# Point mutations in a nanobody against 5-carboxymethyl-2-hydroxymuconate isomerase

The target's only tryptophan sat near the end of a helix, at the edge of a site formed by that helix, the loop after it and a second helix alongside. The target was 5-carboxymethyl-2-hydroxymuconate isomerase from Gammaproteobacteria, and the binder was a 123-residue nanobody (VHH). All structures and binding changes described here were computed, and none was measured at the bench.

Target sequence: MPHLTIQVTPNVSIAHEESFLKVLNKVLWDSGHFGKATDIKARIIPVETFLVGVEDDEQANGFVYAHLKIMSGRDILIRNQLAEQLVATIEQTLGAEQSGRASLQVCVEVEEISAVYHKKMLNS

Starting nanobody: DVQLVESGGGLVQPGGSLRLSCVASGFIFFYYMMGWVRQAPGKGLEWVSDIAILGQAFYADSVKGRFAISRDNAKNTLYLQMNRLKPEDTAVYYCARHRFYDRTPGLDGIDIAGQGTQVTVSS

A model of the two together, with the target as the first chain:
Amino acid sequence: MPHLTIQVTPNVSIAHEESFLKVLNKVLWDSGHFGKATDIKARIIPVETFLVGVEDDEQANGFVYAHLKIMSGRDILIRNQLAEQLVATIEQTLGAEQSGRASLQVCVEVEEISAVYHKKMLNS
Amino acid sequence: DVQLVESGGGLVQPGGSLRLSCVASGFIFFYYMMGWVRQAPGKGLEWVSDIAILGQAFYADSVKGRFAISRDNAKNTLYLQMNRLKPEDTAVYYCARHRFYDRTPGLDGIDIAGQGTQVTVSS
């Protein structure tokens, strides 16, 4: 644990998705709240069907929704810190890439995982 | 092909100021904690300052309040503003990159440094 899921609309430009995930994992690692770097698991899920608002030009508005699930027991101040760091990193990484494109909403949620969570290593 | 090129050193009187620059190439600058180390004549390396990728700065006690580290990610450039310089600040100043996974300020995490720029503080 943790798990980072990035949902992104197709009108958002991400030049190098692997590099984007790499710097997000780096920011989480740098926070000092995770003891093992390989526990940080990130993925991008492209959103095919989406609507922003109630009247939409498909190309006018897009979003990036980052959802971080972490082990329970983290203080709210820590969860807020992680959210702020993710927002800042997404903004800095993607800001220049959106020139002339849709208005982008960067949304981040940090949630504690369910009380039941299992992980097993294979081929270690 | 990783390069760190320092500039901005020189001779300055005590109480003066200098601004050091370091232009980085051959890697994605934003991904790394960057910093400055220095070496006075006949001495070992001394850690001066580090800056995290989101701008949090760390300083050695000997320079805190006098030096300001900053970075411009769009220009791949690291800076050190040095104010109220003292003769004991005389050294070769090196721009330094930390290993990608390193999250601790200080000398231990540095994996590459530039060729250095001389700063001399003398009357």

Numbering runs sequentially along each chain, with no antibody scheme. In the starting model, the nanobody's CDR1 residues F30 and Y31 lay around target V23, with F30 reaching across to the second helix. In CDR2, I53 met the first helix and L54 the second. CDR3, from F100 to R103, ran past target K26 and the tryptophan, W29, to the loop.

Each mutant was built from and compared with the best design at that point, called the reference. The starting nanobody was the first reference.

## I53->S

Binder I53 rested against target V27, a nonpolar residue on the first helix. With the reference as the baseline, I53->S sharply lowered predicted affinity. The mutant could not be placed reliably on the target, so there were no new contacts to read. Serine is short and polar, and it probably could not cover the valine as isoleucine had. I53 was kept.

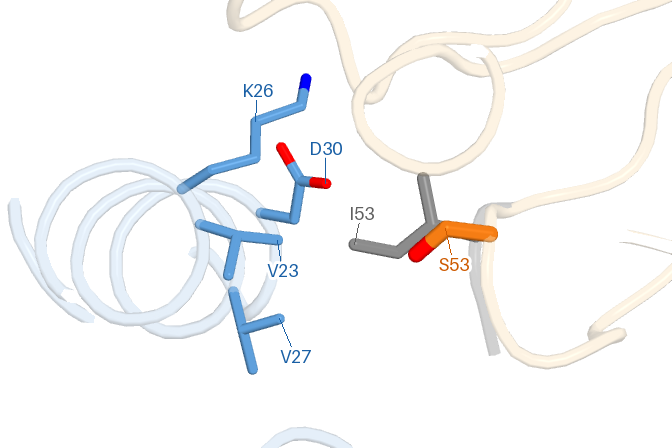
I53->S laid onto the reference pose, with the old side chain in gray, the new one in orange and target V23, K26, V27 and D30 in blue. In every panel, a dashed line is a polar contact in that particular model; the text counts only contacts that most of the models share.

## F100->W

Binder F100 lay against target K22 and K26 and made a backbone hydrogen bond to K26. One would expect the F100->W mutant to bind far more weakly than the reference. Its position on the target became uncertain. The methylene groups of lysine make a good surface for an aromatic ring, but the larger indole may not have fitted this one. The reference stayed as it was.

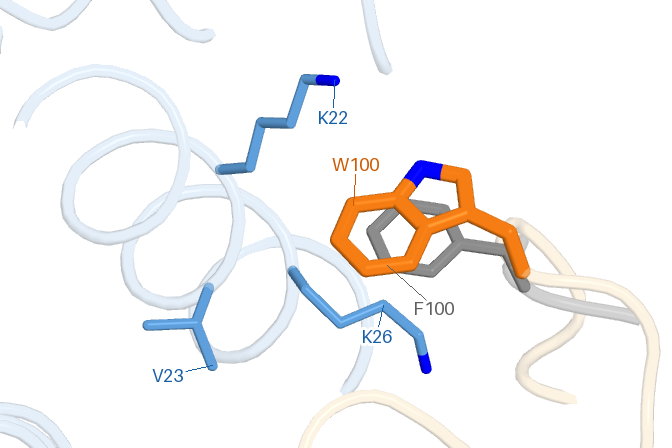
F100->W beside target K22, V23 and K26.

## R103->I

Binder R103 hydrogen-bonded to the backbone of target W29 and F34 and leaned on W29, D30 and G32. Following R103->I, the modelled complex showed severely impaired binding, and no dependable arrangement emerged. The end of a helix exposes backbone carbonyls that suit arginine's guanidinium group. Isoleucine has no side-chain donor to offer them, which likely explained the loss. The mutation was dropped.

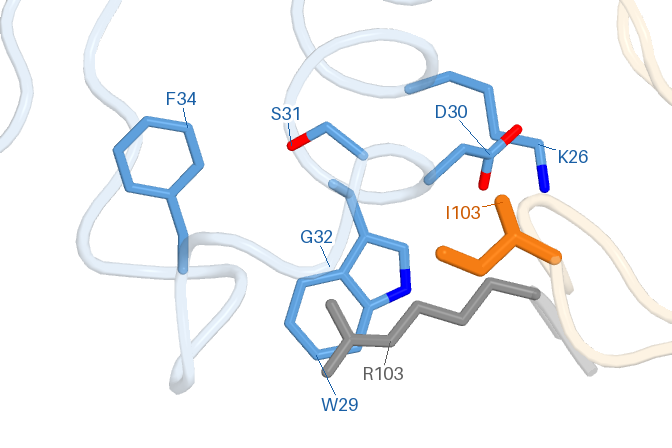
R103->I superimposed on the reference pose, among target K26, W29, D30, S31, G32 and F34.

## Y101->L

Binder Y101 engaged the target through a backbone hydrogen bond to W29. Relative to the reference, Y101->L raised predicted affinity.

Leucine kept that bond, and the contacts changed elsewhere. Binder Y31 gained contact with target K22 and a backbone hydrogen bond to K26, while binder D102 lost its backbone bond to K26. The contacts at position 101 did not explain the gain, although replacing tyrosine may have let the loops settle differently. This mutant became the reference.

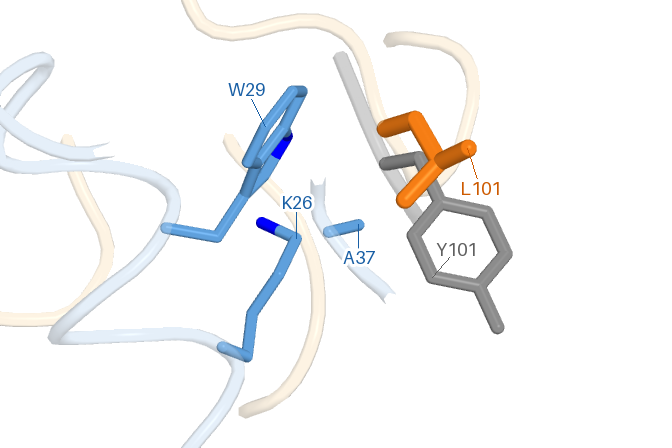
Y101->L with target K26, W29 and A37.

## F100->W on the Y101->L background

In the new reference, binder F100 still lay along target K22 and K26, with its backbone bond to K26 intact. The F100->W mutant was expected to bind much more weakly than this reference.

This time tryptophan retained the lysine contacts and the backbone bond, so the contacts did not account for the drop. The same result on two backgrounds suggested that the indole's size or shape was a poor match, even when it reached the same partners. F100 stayed.

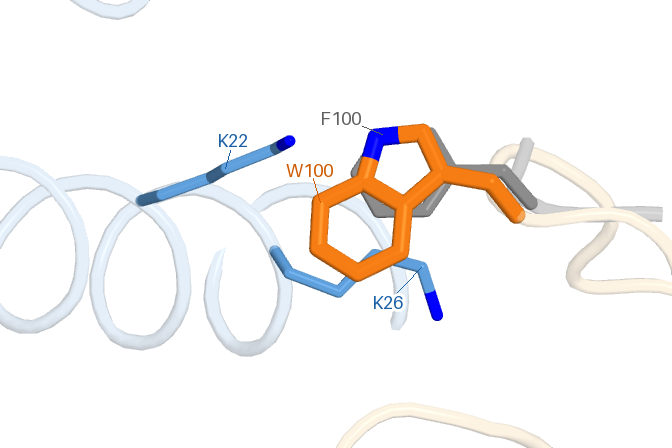
F100->W next to target K22 and K26.

## R103->V

Binder R103 still bonded to the backbone of target W29 and F34 and rested on W29 and D30. After R103->V, computed binding fell steeply, and the nanobody had no well-defined placement. Valine is branched and nonpolar like isoleucine, and shorter still, so it presumably could neither reach nor satisfy the target's backbone. Arginine was retained.

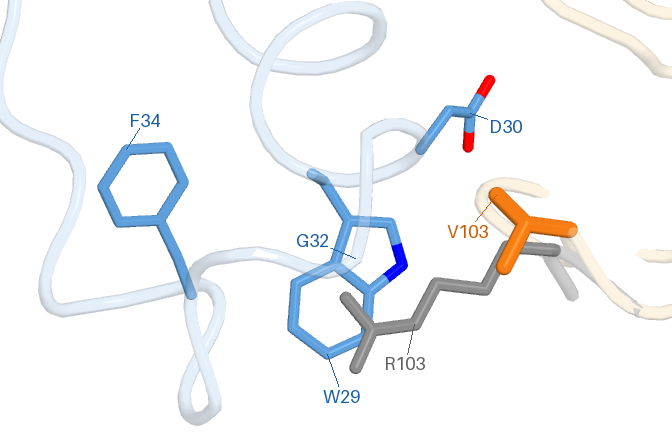
R103->V overlaid on the reference pose, near target W29, D30, G32 and F34.

## L54->T

In the reference, binder L54 spanned the two helices, touching target V27 and Q85. Against that baseline, L54->T greatly reduced predicted affinity. The model gave no trustworthy binding geometry. Threonine branches close to the backbone and carries a hydroxyl, so it probably lacked both the reach and the nonpolar surface to bridge the helices. L54 remained.

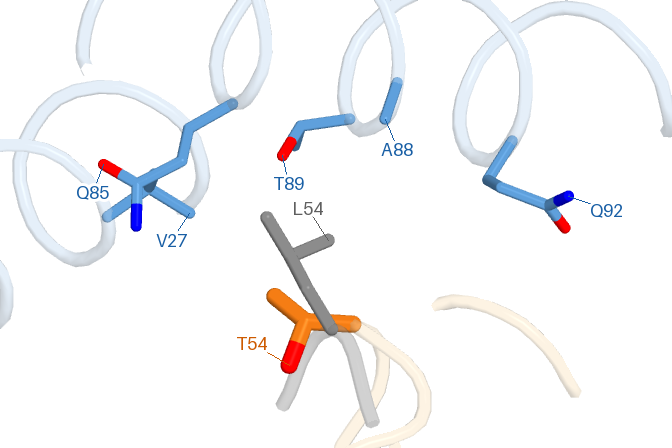
L54->T with target V27, Q85, A88, T89 and Q92.

## Y31->H

Binder Y31 hydrogen-bonded to the backbone of target S19, contacted K22 and V23, and made a backbone bond to K26. One would expect the Y31->H mutant to bind more tightly than the reference.

Histidine hydrogen-bonded to target S19 and sat against S19 and V23. It gave up the K22 and K26 contacts, while binder D102 regained its backbone bond to target K26. The smaller polar ring may have fitted more comfortably beside the serine while still covering the valine. The reference now carried Y31->H + Y101->L.

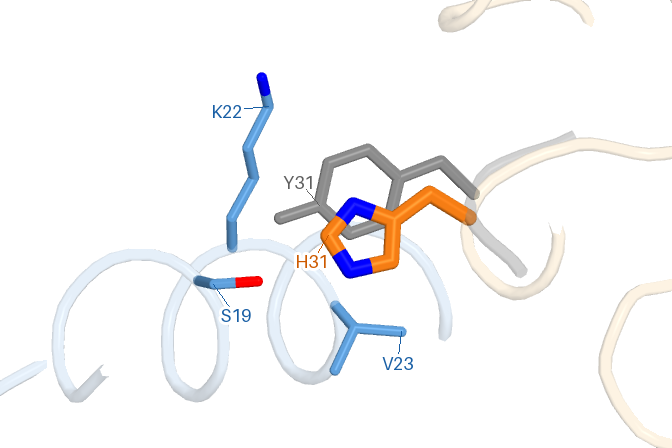
Y31->H beside target S19, K22 and V23.

## F30->Q

Binder F30 lay between target V23 on the first helix and T89 and Q92 on the second. Following F30->Q, the complex showed impaired binding in the prediction.

Glutamine only grazed target V23 and T93, and a new contact between binder I53 and target K26 did not make up the difference. A flexible polar amide was probably a poor substitute for a broad ring that could touch both helices. The mutation was not carried forward.

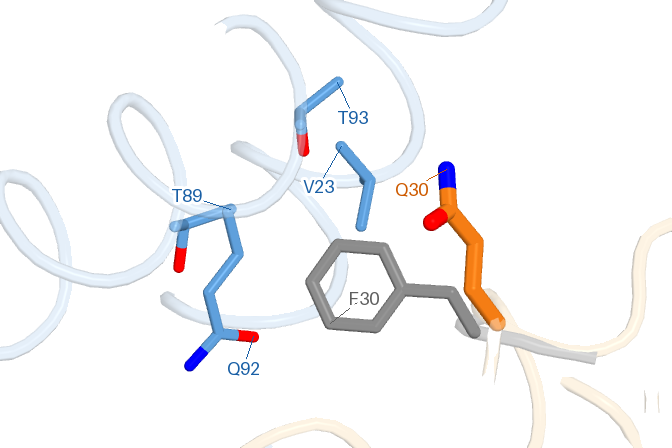
F30->Q among target V23, T89, Q92 and T93.

## D102->S

Binder D102 met the target through a backbone hydrogen bond to K26. D102->S kept predicted affinity at about the level of the reference. Serine made the same bond, as a main-chain interaction would allow. This suggested that the aspartate's charge contributed little, despite the nearby lysine. With no clear gain, the reference kept D102.

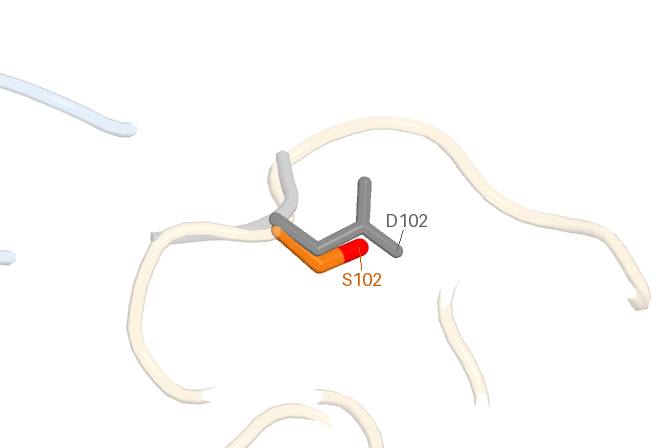
D102->S, with no target residue close enough to be drawn.

## R103->I on the Y31->H + Y101->L background

Binder R103 had kept its bonds to the backbone of target W29 and F34 and its contact with W29 and D30. Compared with this reference, the R103->I mutant was expected to bind far more weakly. Again the complex could not be modelled with confidence. The substitutions at binder positions 31 and 101 apparently could not compensate for the missing arginine, and the reference was unchanged.

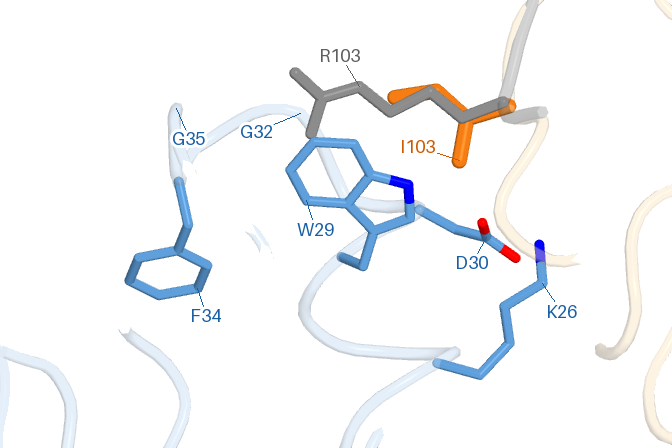
R103->I placed on the reference pose, with target K26, W29, D30, G32, F34 and G35.

## R103->H

This mutation put a polar ring in place of the binder arginine that reached the backbone of target W29 and F34. With R103->H, the modelled complex showed a large loss of binding and no reliable orientation.

Histidine can donate hydrogen bonds, but it is shorter than arginine and mostly uncharged at neutral pH. Together with the isoleucine and valine results, this implied that polarity was not enough, and that reach, charge or guanidinium geometry mattered. R103 stayed.

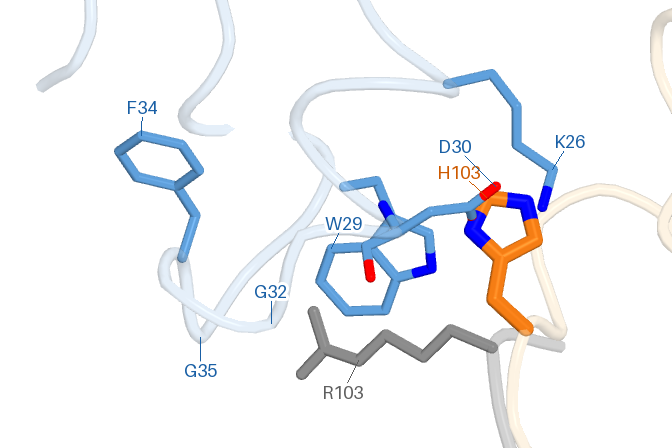
R103->H laid onto the reference pose, near target K26, W29, D30, G32, F34 and G35.

## A52->L

Binder A52, just before I53 and L54 in CDR2, had no consistent contact with the target. With the reference as the baseline, A52->L increased predicted affinity.

Leucine reached target D30, and binder framework residue N73 gained a hydrogen bond to target Q92. The longer side chain probably filled space that alanine had left open, giving a closer fit against the aspartate without any charge pairing. The reference became Y31->H + A52->L + Y101->L.

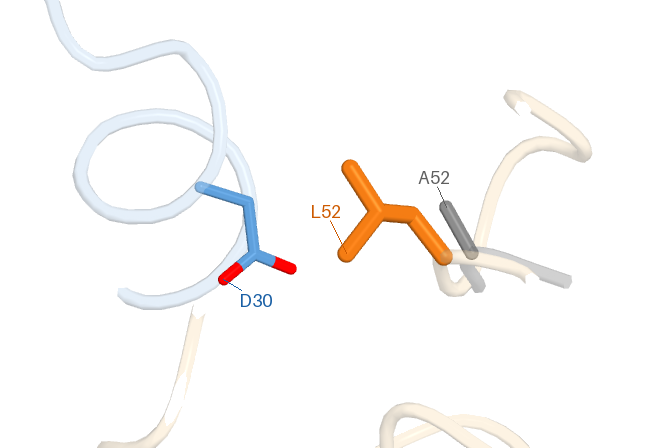
A52->L next to target D30.

## F30->L

Binder F30 still bridged target V23, T89 and Q92. One would expect the F30->L mutant to bind less tightly than the reference. Leucine held on to V23 but lost the contacts on the second helix. Since glutamine had lost them too, the position seemed to need the ring's span as well as its nonpolar character. F30 was kept.

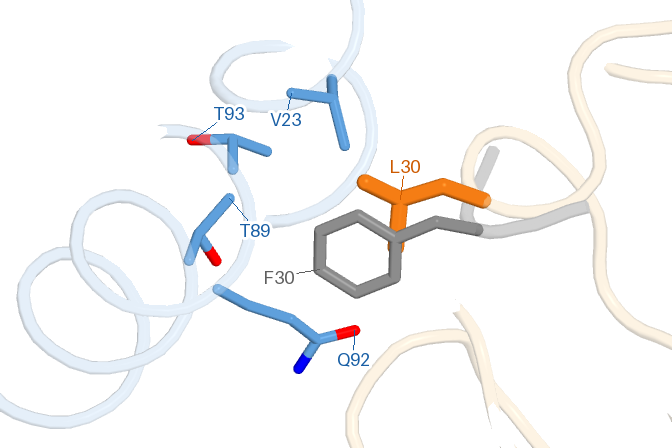
F30->L with target V23, T89, Q92 and T93.

## L101->F

Binder L101 made a backbone hydrogen bond to target W29. Following L101->F, predicted binding was essentially unchanged.

Phenylalanine preserved that bond. The hydrogen bonds from binder H31 to target S19 and from binder N73 to target Q92 disappeared, which suggested that neither was essential. An aromatic ring was evidently tolerated here, so tyrosine's disadvantage may have come from its hydroxyl, although the two comparisons used different backgrounds. The reference kept L101.

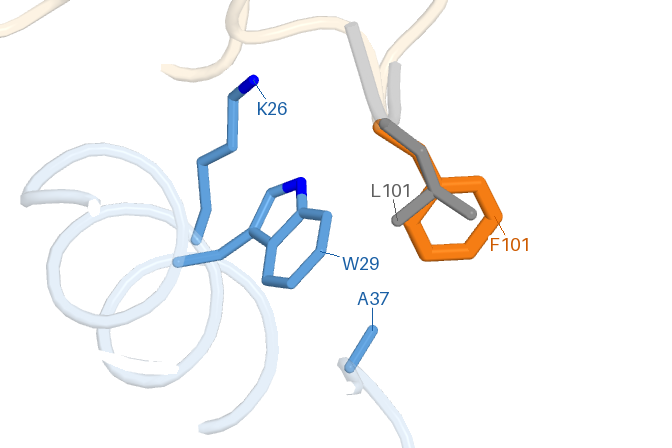
L101->F beside target K26, W29 and A37.

## The final design: Y31->H + A52->L + Y101->L

The best design of the series carried Y31->H + A52->L + Y101->L. It was predicted to bind far better than the starting nanobody, and its interface was modelled with confidence.

Final sequence: DVQLVESGGGLVQPGGSLRLSCVASGFIFFHYMMGWVRQAPGKGLEWVSDILILGQAFYADSVKGRFAISRDNAKNTLYLQMNRLKPEDTAVYYCARHRFLDRTPGLDGIDIAGQGTQVTVSS

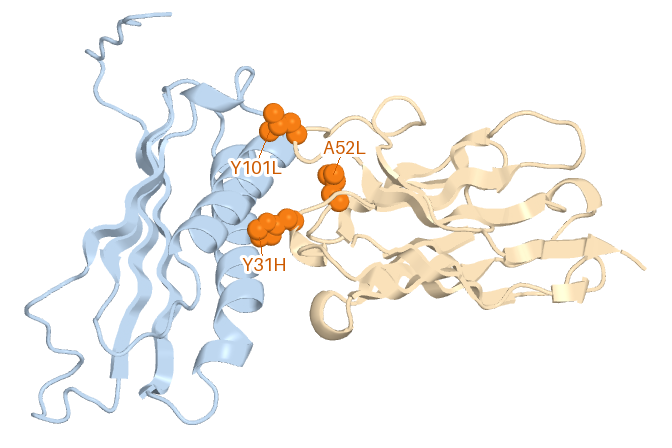
The whole final complex, with the target in pale blue, the binder in pale orange and the side chains that differ from the start as orange spheres.

## What this target wants from a binder

The predictions favored arginine at binder position 103, bonded to the backbone of target W29 and F34, and a set of well-fitted nonpolar side chains along the helices. These were F100 against target K22 and K26, I53 on target V27, L54 across target V27, Q85 and A88, and F30 between target V23, T89 and Q92.

Around that core, predicted binding improved with histidine at binder position 31 beside target S19 and V23, leucine at 52 reaching target D30, and leucine in place of tyrosine at 101. Binder positions 101 and 102 made backbone bonds and allowed some freedom, with phenylalanine about equal to leucine at the first and serine about equal to aspartate at the second.

The predictions argued most strongly against isoleucine, valine or histidine at binder position 103, small polar residues at 53 or 54, and tryptophan at 100. Replacing the ring at 30 with glutamine or leucine was also disfavored, though less severely.